# Editing a nanobody against a Nitrospira PepSY domain-containing protein

Our target was a PepSY domain-containing protein from Nitrospira: MGLTFRRRGGRVLAALLALAWEVGPPPLWANPAQDRLAAMSEVERSEALAVFVESGGHSCRTVARTFFQGEDAKGNVFWDVECTGGESYVVVIKNDVPGSTRVMTCRRLRAVAGAGCFKKLE

Our starting binder was a 117-residue nanobody: EVQLVESGGGLVQTGGSLRLSCTASGSVSSIYGMGWYRQVPGTQYELVAGINNDGRTEYEDSVKGRFTISRDNAKNTLYLQMNSLKPEDTGMYYCAGLLWFPLRRSWGQGTQVTVSS

Structure prediction before any mutation:
């Protein structure tokens, strides 16, 4: 019983080996503060975002609503907060190792970037 | 609550070294990540170096190879070793932490670093 061997599969094997080099480790790290905020109930999230607004030097005793604007190309995330009887703010949570944050009024966001709060990022 | 107190700033000549310290007290087990931020007058705060609970570190490009962030968990103290200092490193340096429970930001009072020519 003779063994028949075909040698036309060399390119297919090489192509499969070439795909193996794509297995390199993913370079991106999750934004862990965003993972935490997204998993919260609406009540918990409102309380946390109000605290971020206050740590930024603003007053926010009660939250009327929050809104997830989205994330930019760097993985920074934008949460909007409407403070009852006061201004609305965007809380920016930076995608960096220590979890840096910024807070600005929605009025300032429109003036600087032409973007509105309570709308998804494009 | 977590309180942060910085120390170790001062006046140093170009090429010199300083070691900044930030001692945390209170509910320190809730700290997720900490960093050193600096402000040159008239500018926003910028991250200089950061570290998280996993021990991952991050540096601003202009300080890589010159500055080292580290943590001593037994003393609840964050350090910034600053070597080969340049006049452009002059500024007010702040320690800040992100707390997990409750989720909030805590800042120290700042320490001045001045690098003379």

The site combined a helical face of the target, including Pro32, Ala33, Arg36, Leu37 and Phe52, with a loop and strand running from Asp96 to Arg102. Numbering ran sequentially along each chain, without an antibody scheme. Nothing was measured: all structures and binding effects were computed. Each mutant was compared with the best design so far, the parent sequence.

## L98P/R105L

We began in CDR3, where Leu98 lay against target Phe52 and Gly99, and Arg105 touched target Ser100 and hydrogen-bonded to the Gly99 backbone. With both edits, the predicted complex appeared less stable than the parent sequence's. No reliable pose emerged. Proline may have distorted the loop, but neither edit was isolated.

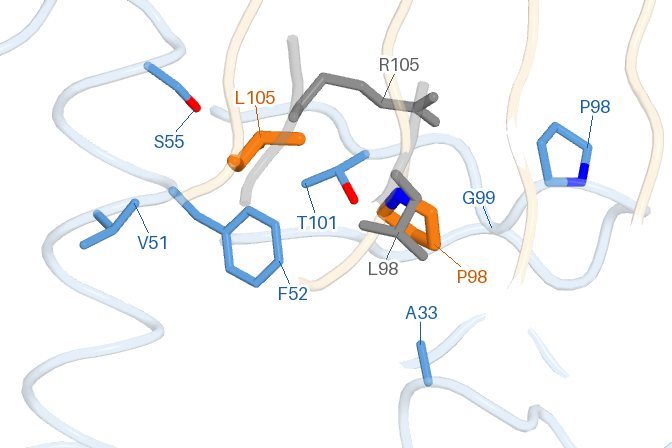
L98P/R105L, with old side chains gray, new ones orange, and target residues, including Phe52 and Gly99, blue. Dashes in these pictures mark polar contacts in a single prediction; the text counts only contacts that most of the models share.

## R105K

Here Arg105 alone, the partner of target Gly99 and Ser100, became lysine. The modelled association seemed to hold. Lysine kept the Gly99 bond and touched target Phe52, so one long, positive side chain apparently stood in for another. The parent sequence stayed unchanged.

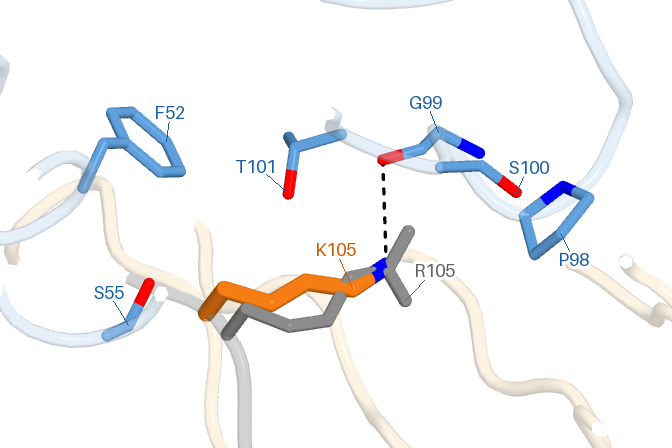
R105K beside target Phe52, Gly99 and Ser100.

## R105E

Glutamate then reversed the charge of that same arginine beside target Gly99 and Ser100. This mutant outperformed the parent sequence in the predictions and replaced it. Glu105 rested against target Thr101 and hydrogen-bonded to both its backbone and side chain. An acceptor probably suited that threonine better than arginine or lysine, whose side chains are donors.

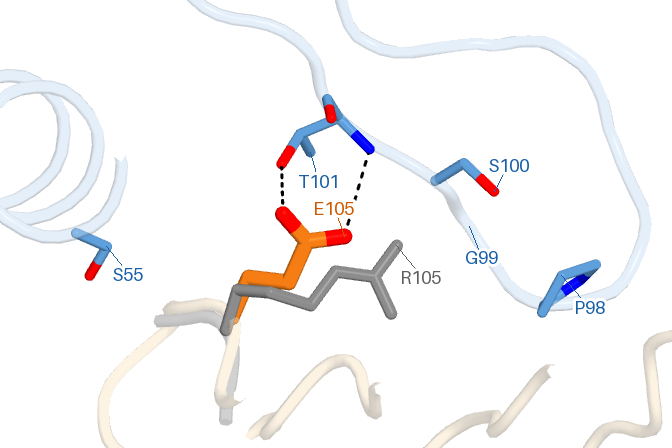
R105E near target Gly99, Ser100 and Thr101.

## Y32T

In CDR1, Tyr32 leaned on target Pro32, and threonine took its place. The edit seemed to hurt predicted binding. Thr32 made no lasting target contact. Aromatic rings stack well against proline, and threonine was probably too short to reach.

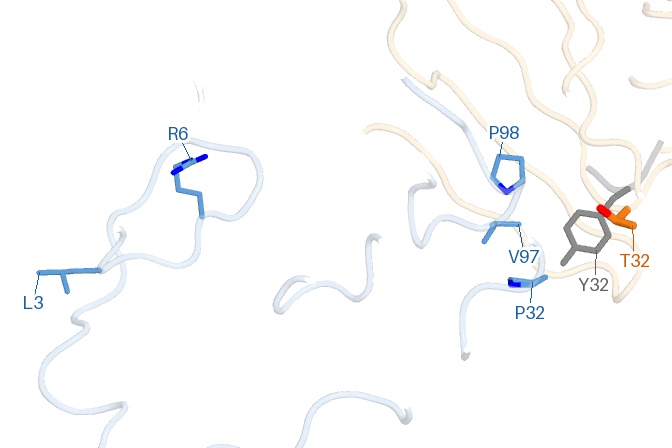
Y32T with target Pro32, Val97 and Pro98.

## L103N/E105M

The binder's Leu103 sat among target Ala33, Arg36, Leu37, Met40 and Phe52, while Glu105 bonded to target Thr101. Carrying asparagine and methionine instead, the computed complex appeared far less stable. The binder could not be placed confidently. A polar amide in a largely greasy pocket was a plausible cause, though both edits may have contributed.

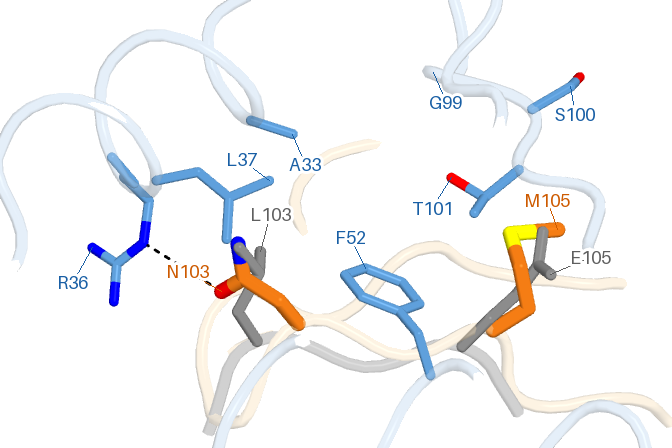
L103N/E105M near target Leu37, Phe52 and Thr101.

## L98V/E105M

This mutant shortened Leu98, which touched target Phe52 and Gly99, and replaced the glutamate bonded to target Thr101. The predicted association deteriorated.

Val98 reached only Gly99, and Met105 touched target Ser100 and Thr101 without hydrogen bonds. Binder Pro102 gained contact with target Val51, but binder Arg104 lost it, Leu103 left target Leu37, and Trp100 lost its backbone bond to target Arg36. The pair seemed to have shifted CDR3.

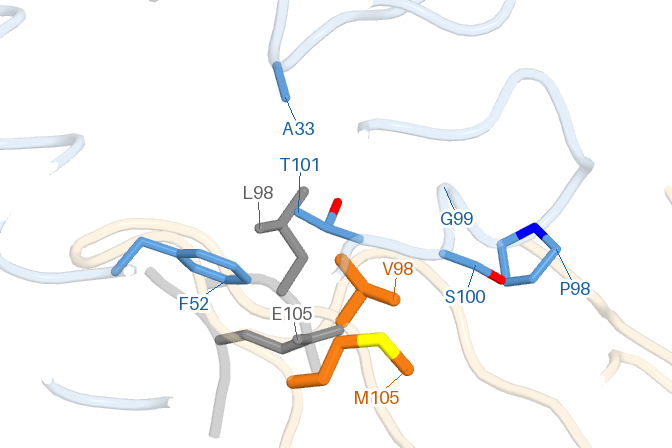
L98V/E105M beside target Phe52, Gly99 and Thr101.

## L103S

Serine alone now replaced Leu103, in the pocket around target Leu37, Met40 and Phe52. The mutant fell far below the parent sequence in the predictions, with no dependable pose. That suggested a small polar group could not substitute for buried hydrocarbon here.

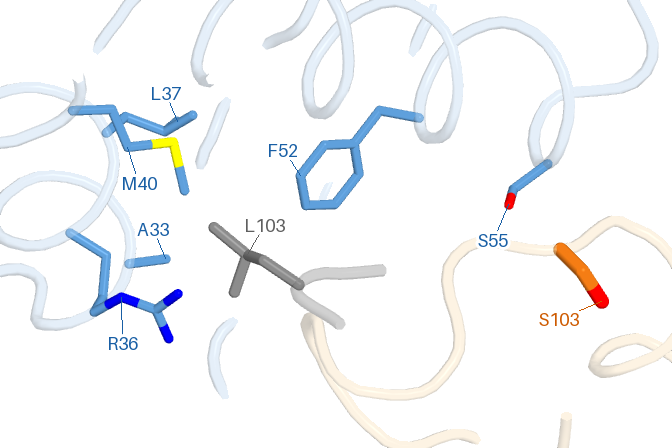
L103S laid onto the earlier design's pose, among target Leu37, Met40 and Phe52.

## G50S/L98S

Two binder residues became serine: Gly50 in CDR2, which grazed target Val97 and Pro98, and Leu98, which met target Phe52 and Gly99. The pair seemed to hurt modelled binding badly, and no clear binding mode emerged. Crowding at position 50 or lost nonpolar contact at 98 could have been responsible.

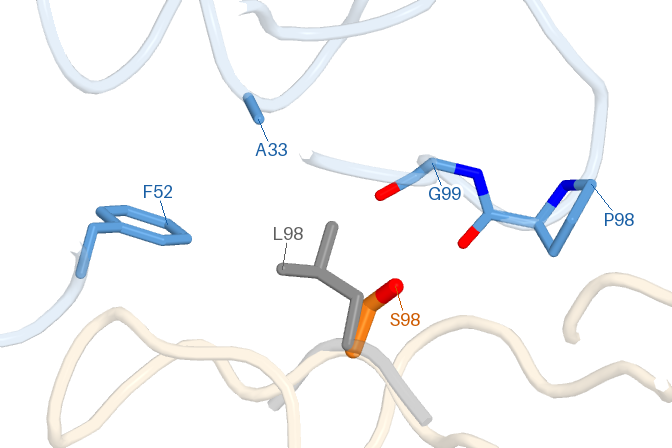
L98S laid onto the earlier design's pose, near target Phe52 and Gly99.

## N53D/W100L

Asn53 in CDR2 had no persistent target contact. Trp100 in CDR3 covered target Pro32, Ala33 and Arg36, and bonded through its backbone to Arg36. With aspartate and leucine, the predicted complex appeared more stable, and both edits joined R105E in the parent sequence.

Asp53 still had no steady partner, while Leu100 kept Pro32 and the backbone bond. Binder Leu98 gained target Ala33, and the Glu105 backbone bonded to target Ser55. The smaller leucine may have let CDR3 settle closer, but neither edit could be credited alone.

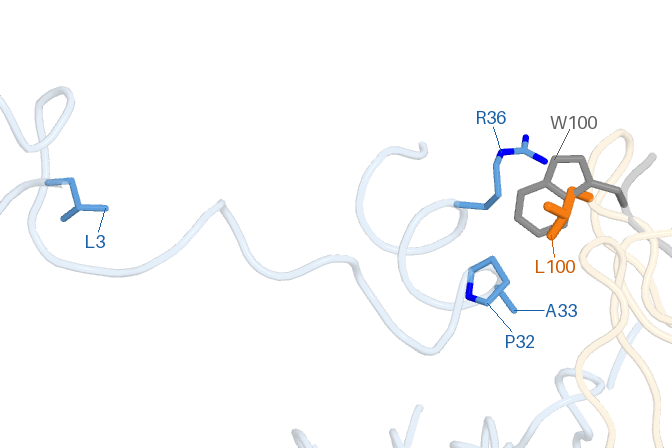
W100L against target Pro32, Ala33 and Arg36.

## Y32N

We came back to the binder's Tyr32, still on target Pro32, this time with asparagine. The computed association deteriorated sharply, leaving no trustworthy pose. Together with the threonine result, this suggested that short polar side chains could not replace the ring's broad surface.

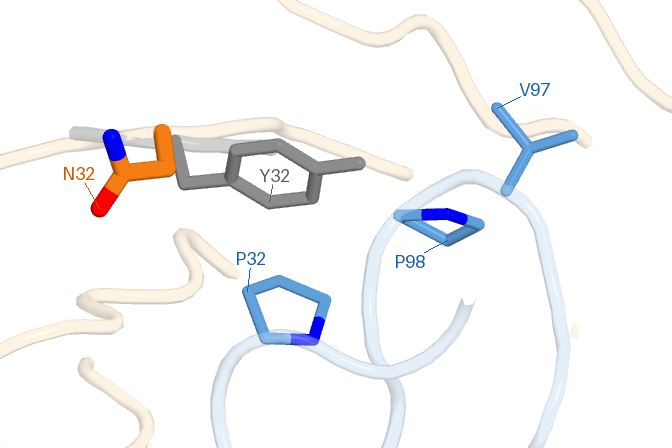
Y32N laid onto the earlier design's pose, beside target Pro32 and Pro98.

## N52V

In CDR2, Asn52 rested against target Val97 and became valine itself. The mutant greatly underperformed the parent sequence in the predictions, and its placement was uncertain. Although the neighbour was nonpolar, the position may have needed asparagine's shape or hydrogen-bonding ability.

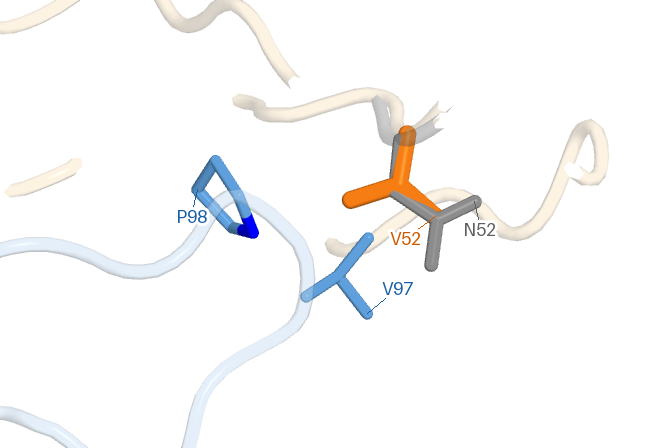
N52V laid onto the earlier design's pose, beside target Val97 and Pro98.

## N52W/R56M

Next, Asn52 on target Val97 became tryptophan, and binder Arg56, which only brushed that valine, became methionine. The edits seemed to hurt predicted binding severely. Again there was no convincing pose. Losing the amide could explain both mutants at position 52, although tryptophan's bulk or R56M might also have mattered.

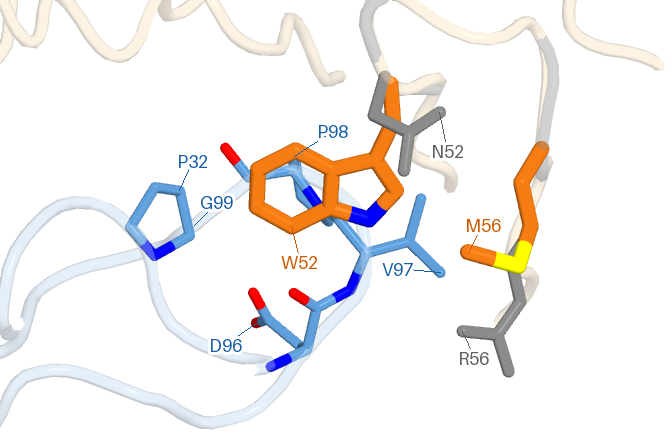
N52W/R56M laid onto the earlier design's pose, near target Asp96, Val97 and Pro98.

## L98W/E105H

By now, binder Leu98 touched target Ala33, Phe52 and Gly99, while Glu105 touched Phe52 and bonded to target Ser55 and Thr101. With rings at both positions, the modelled complex appeared far less stable.

Trp98 lay along target residues Pro98 to Thr101, having left Ala33 and Phe52. His105 touched Phe52 and Ser55 without either hydrogen bond. Binder Tyr32 gained a bond to the target's Gly99 backbone, apparently too little to offset those losses.

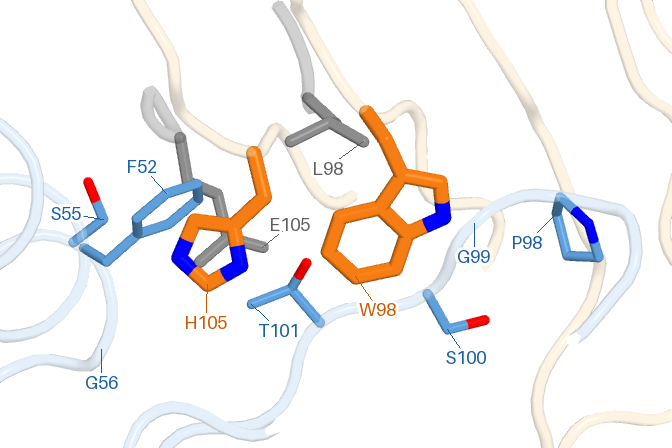
L98W/E105H with target Phe52, Ser55, Gly99 and Thr101.

## I51L

Ile51 in CDR2, which only skimmed target Val97 and Pro98, became leucine. The predicted association seemed unchanged, and the edit was not kept. Leu51 stayed just as peripheral, which probably explained the tolerance. Binder Asn52 gained a bond to the target's Val97 backbone, without evident benefit.

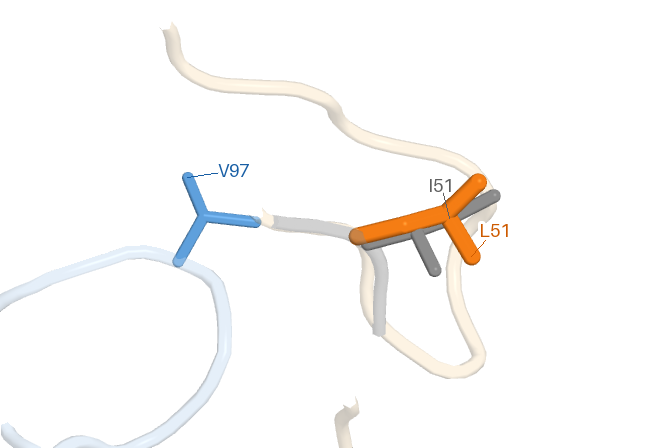
I51L near target Val97.

## L100H

Histidine replaced binder Leu100, which touched target Pro32 and bonded through its backbone to target Arg36. The mutant underperformed the parent sequence in the predictions. The backbone bond survived, but the Pro32 contact disappeared. Both leucine and tryptophan had made that contact, so histidine was perhaps too polar.

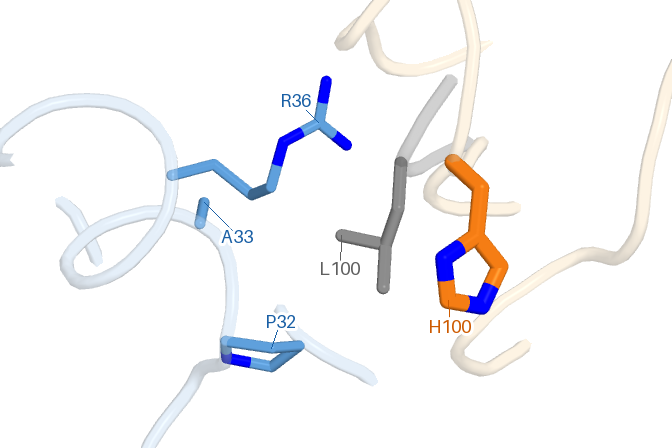
L100H beside target Pro32, Ala33 and Arg36.

## F101Y/E105Q

Binder Phe101, lying against target Arg36, gained a hydroxyl. Glu105, in contact with target Phe52, Ser55 and Thr101, became its neutral amide. The pair seemed to help predicted binding, and both edits were carried forward.

Tyr101 stayed on Arg36. Gln105 kept glutamate's contacts and added a bond to the target's Thr101 backbone. An amide, able to both donate and accept, may have suited this uncharged spot, though the tyrosine's share was never separated.

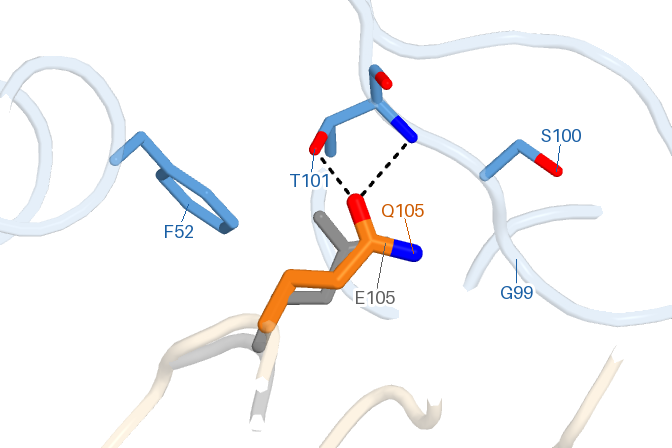
E105Q beside target Phe52 and Thr101.

## L103P

Proline replaced binder Leu103, then nestled against target Ala33, Leu37, Met40 and Phe52. The computed complex appeared about as stable as before, and the parent sequence kept leucine. Pro103 traded Ala33 for target Arg36, while binder Leu100 picked up contact with both. Unlike serine or asparagine, proline offered compact hydrocarbon, which apparently sufficed.

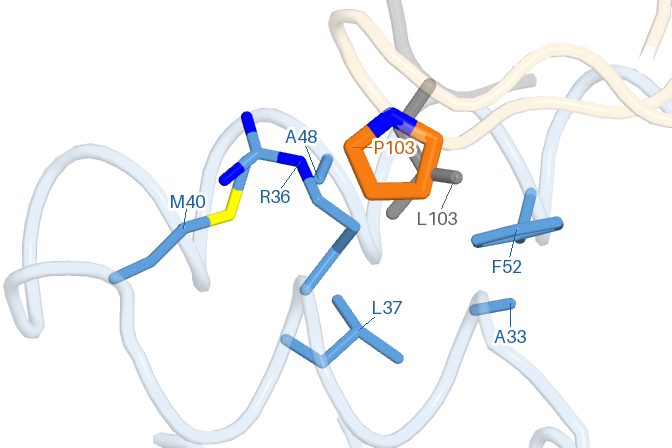
L103P among target Arg36, Leu37, Met40 and Phe52.

## L103F

The same leucine, between target Ala33, Leu37, Met40 and Phe52, became phenylalanine. The modelled association deteriorated greatly.

Phe103 kept those neighbours and reached target Ala48, and binder Leu100 gained Ala33. But binder Tyr32 lost target Pro98, Leu98 lost Ala33, and Gln105 lost a bond to target Thr101. The larger ring probably wedged the surrounding interface out of place.

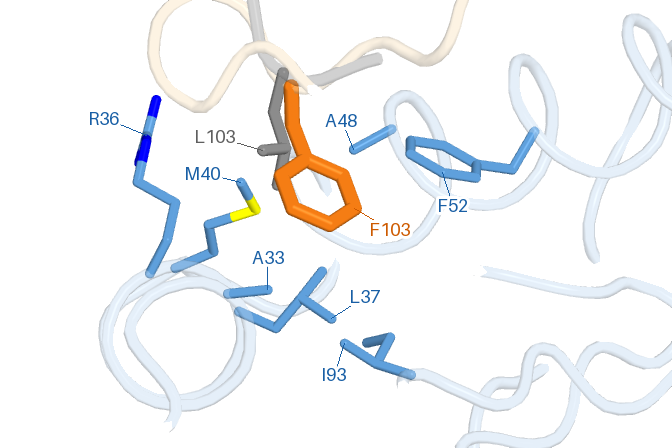
L103F among target Leu37, Met40, Ala48 and Phe52.

## N53D/W100L/F101Y/R105Q

The best design overall carried these edits relative to the start: EVQLVESGGGLVQTGGSLRLSCTASGSVSSIYGMGWYRQVPGTQYELVAGINDDGRTEYEDSVKGRFTISRDNAKNTLYLQMNSLKPEDTGMYYCAGLLLYPLRQSWGQGTQVTVSS

It was predicted to bind far better than the starting nanobody, with a confidently modelled interface.

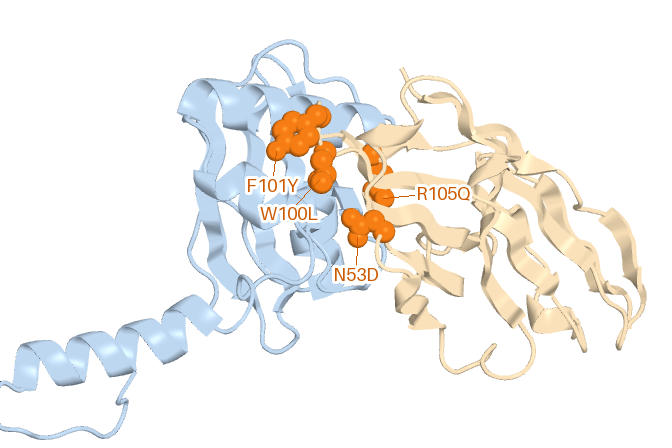
The whole final complex, with the target pale blue, the binder pale orange and side chains that differ from the start as orange spheres.

So what did this target want from a binder? On its helical face, the predictions favored moderately sized nonpolar side chains in CDR3: leucine at 98 against target Ala33 and Phe52, leucine at 100 against target Pro32, and leucine or proline at 103 among target Leu37, Met40 and Phe52. At binder position 105, they favored glutamate or glutamine bonding to target Thr101. Leu100 and Gln105 arrived with Asp53 and Tyr101, respectively, so those gains belonged to pairs.

Around that core, the predictions favored keeping the binder's Tyr32 ring on target Pro32 and its Asn52 beside target Val97. Unedited framework residues also took part, with Tyr37 bonding to target Ser100 and Glu46 forming a salt bridge with target Arg102.

The predictions argued against short polar residues at binder position 32, valine at 52, histidine at 100, and either a small polar group or an aromatic ring at 103. Every mutant that replaced Leu98 also fared worse, though always alongside another edit, so the safest predicted choice there remained leucine.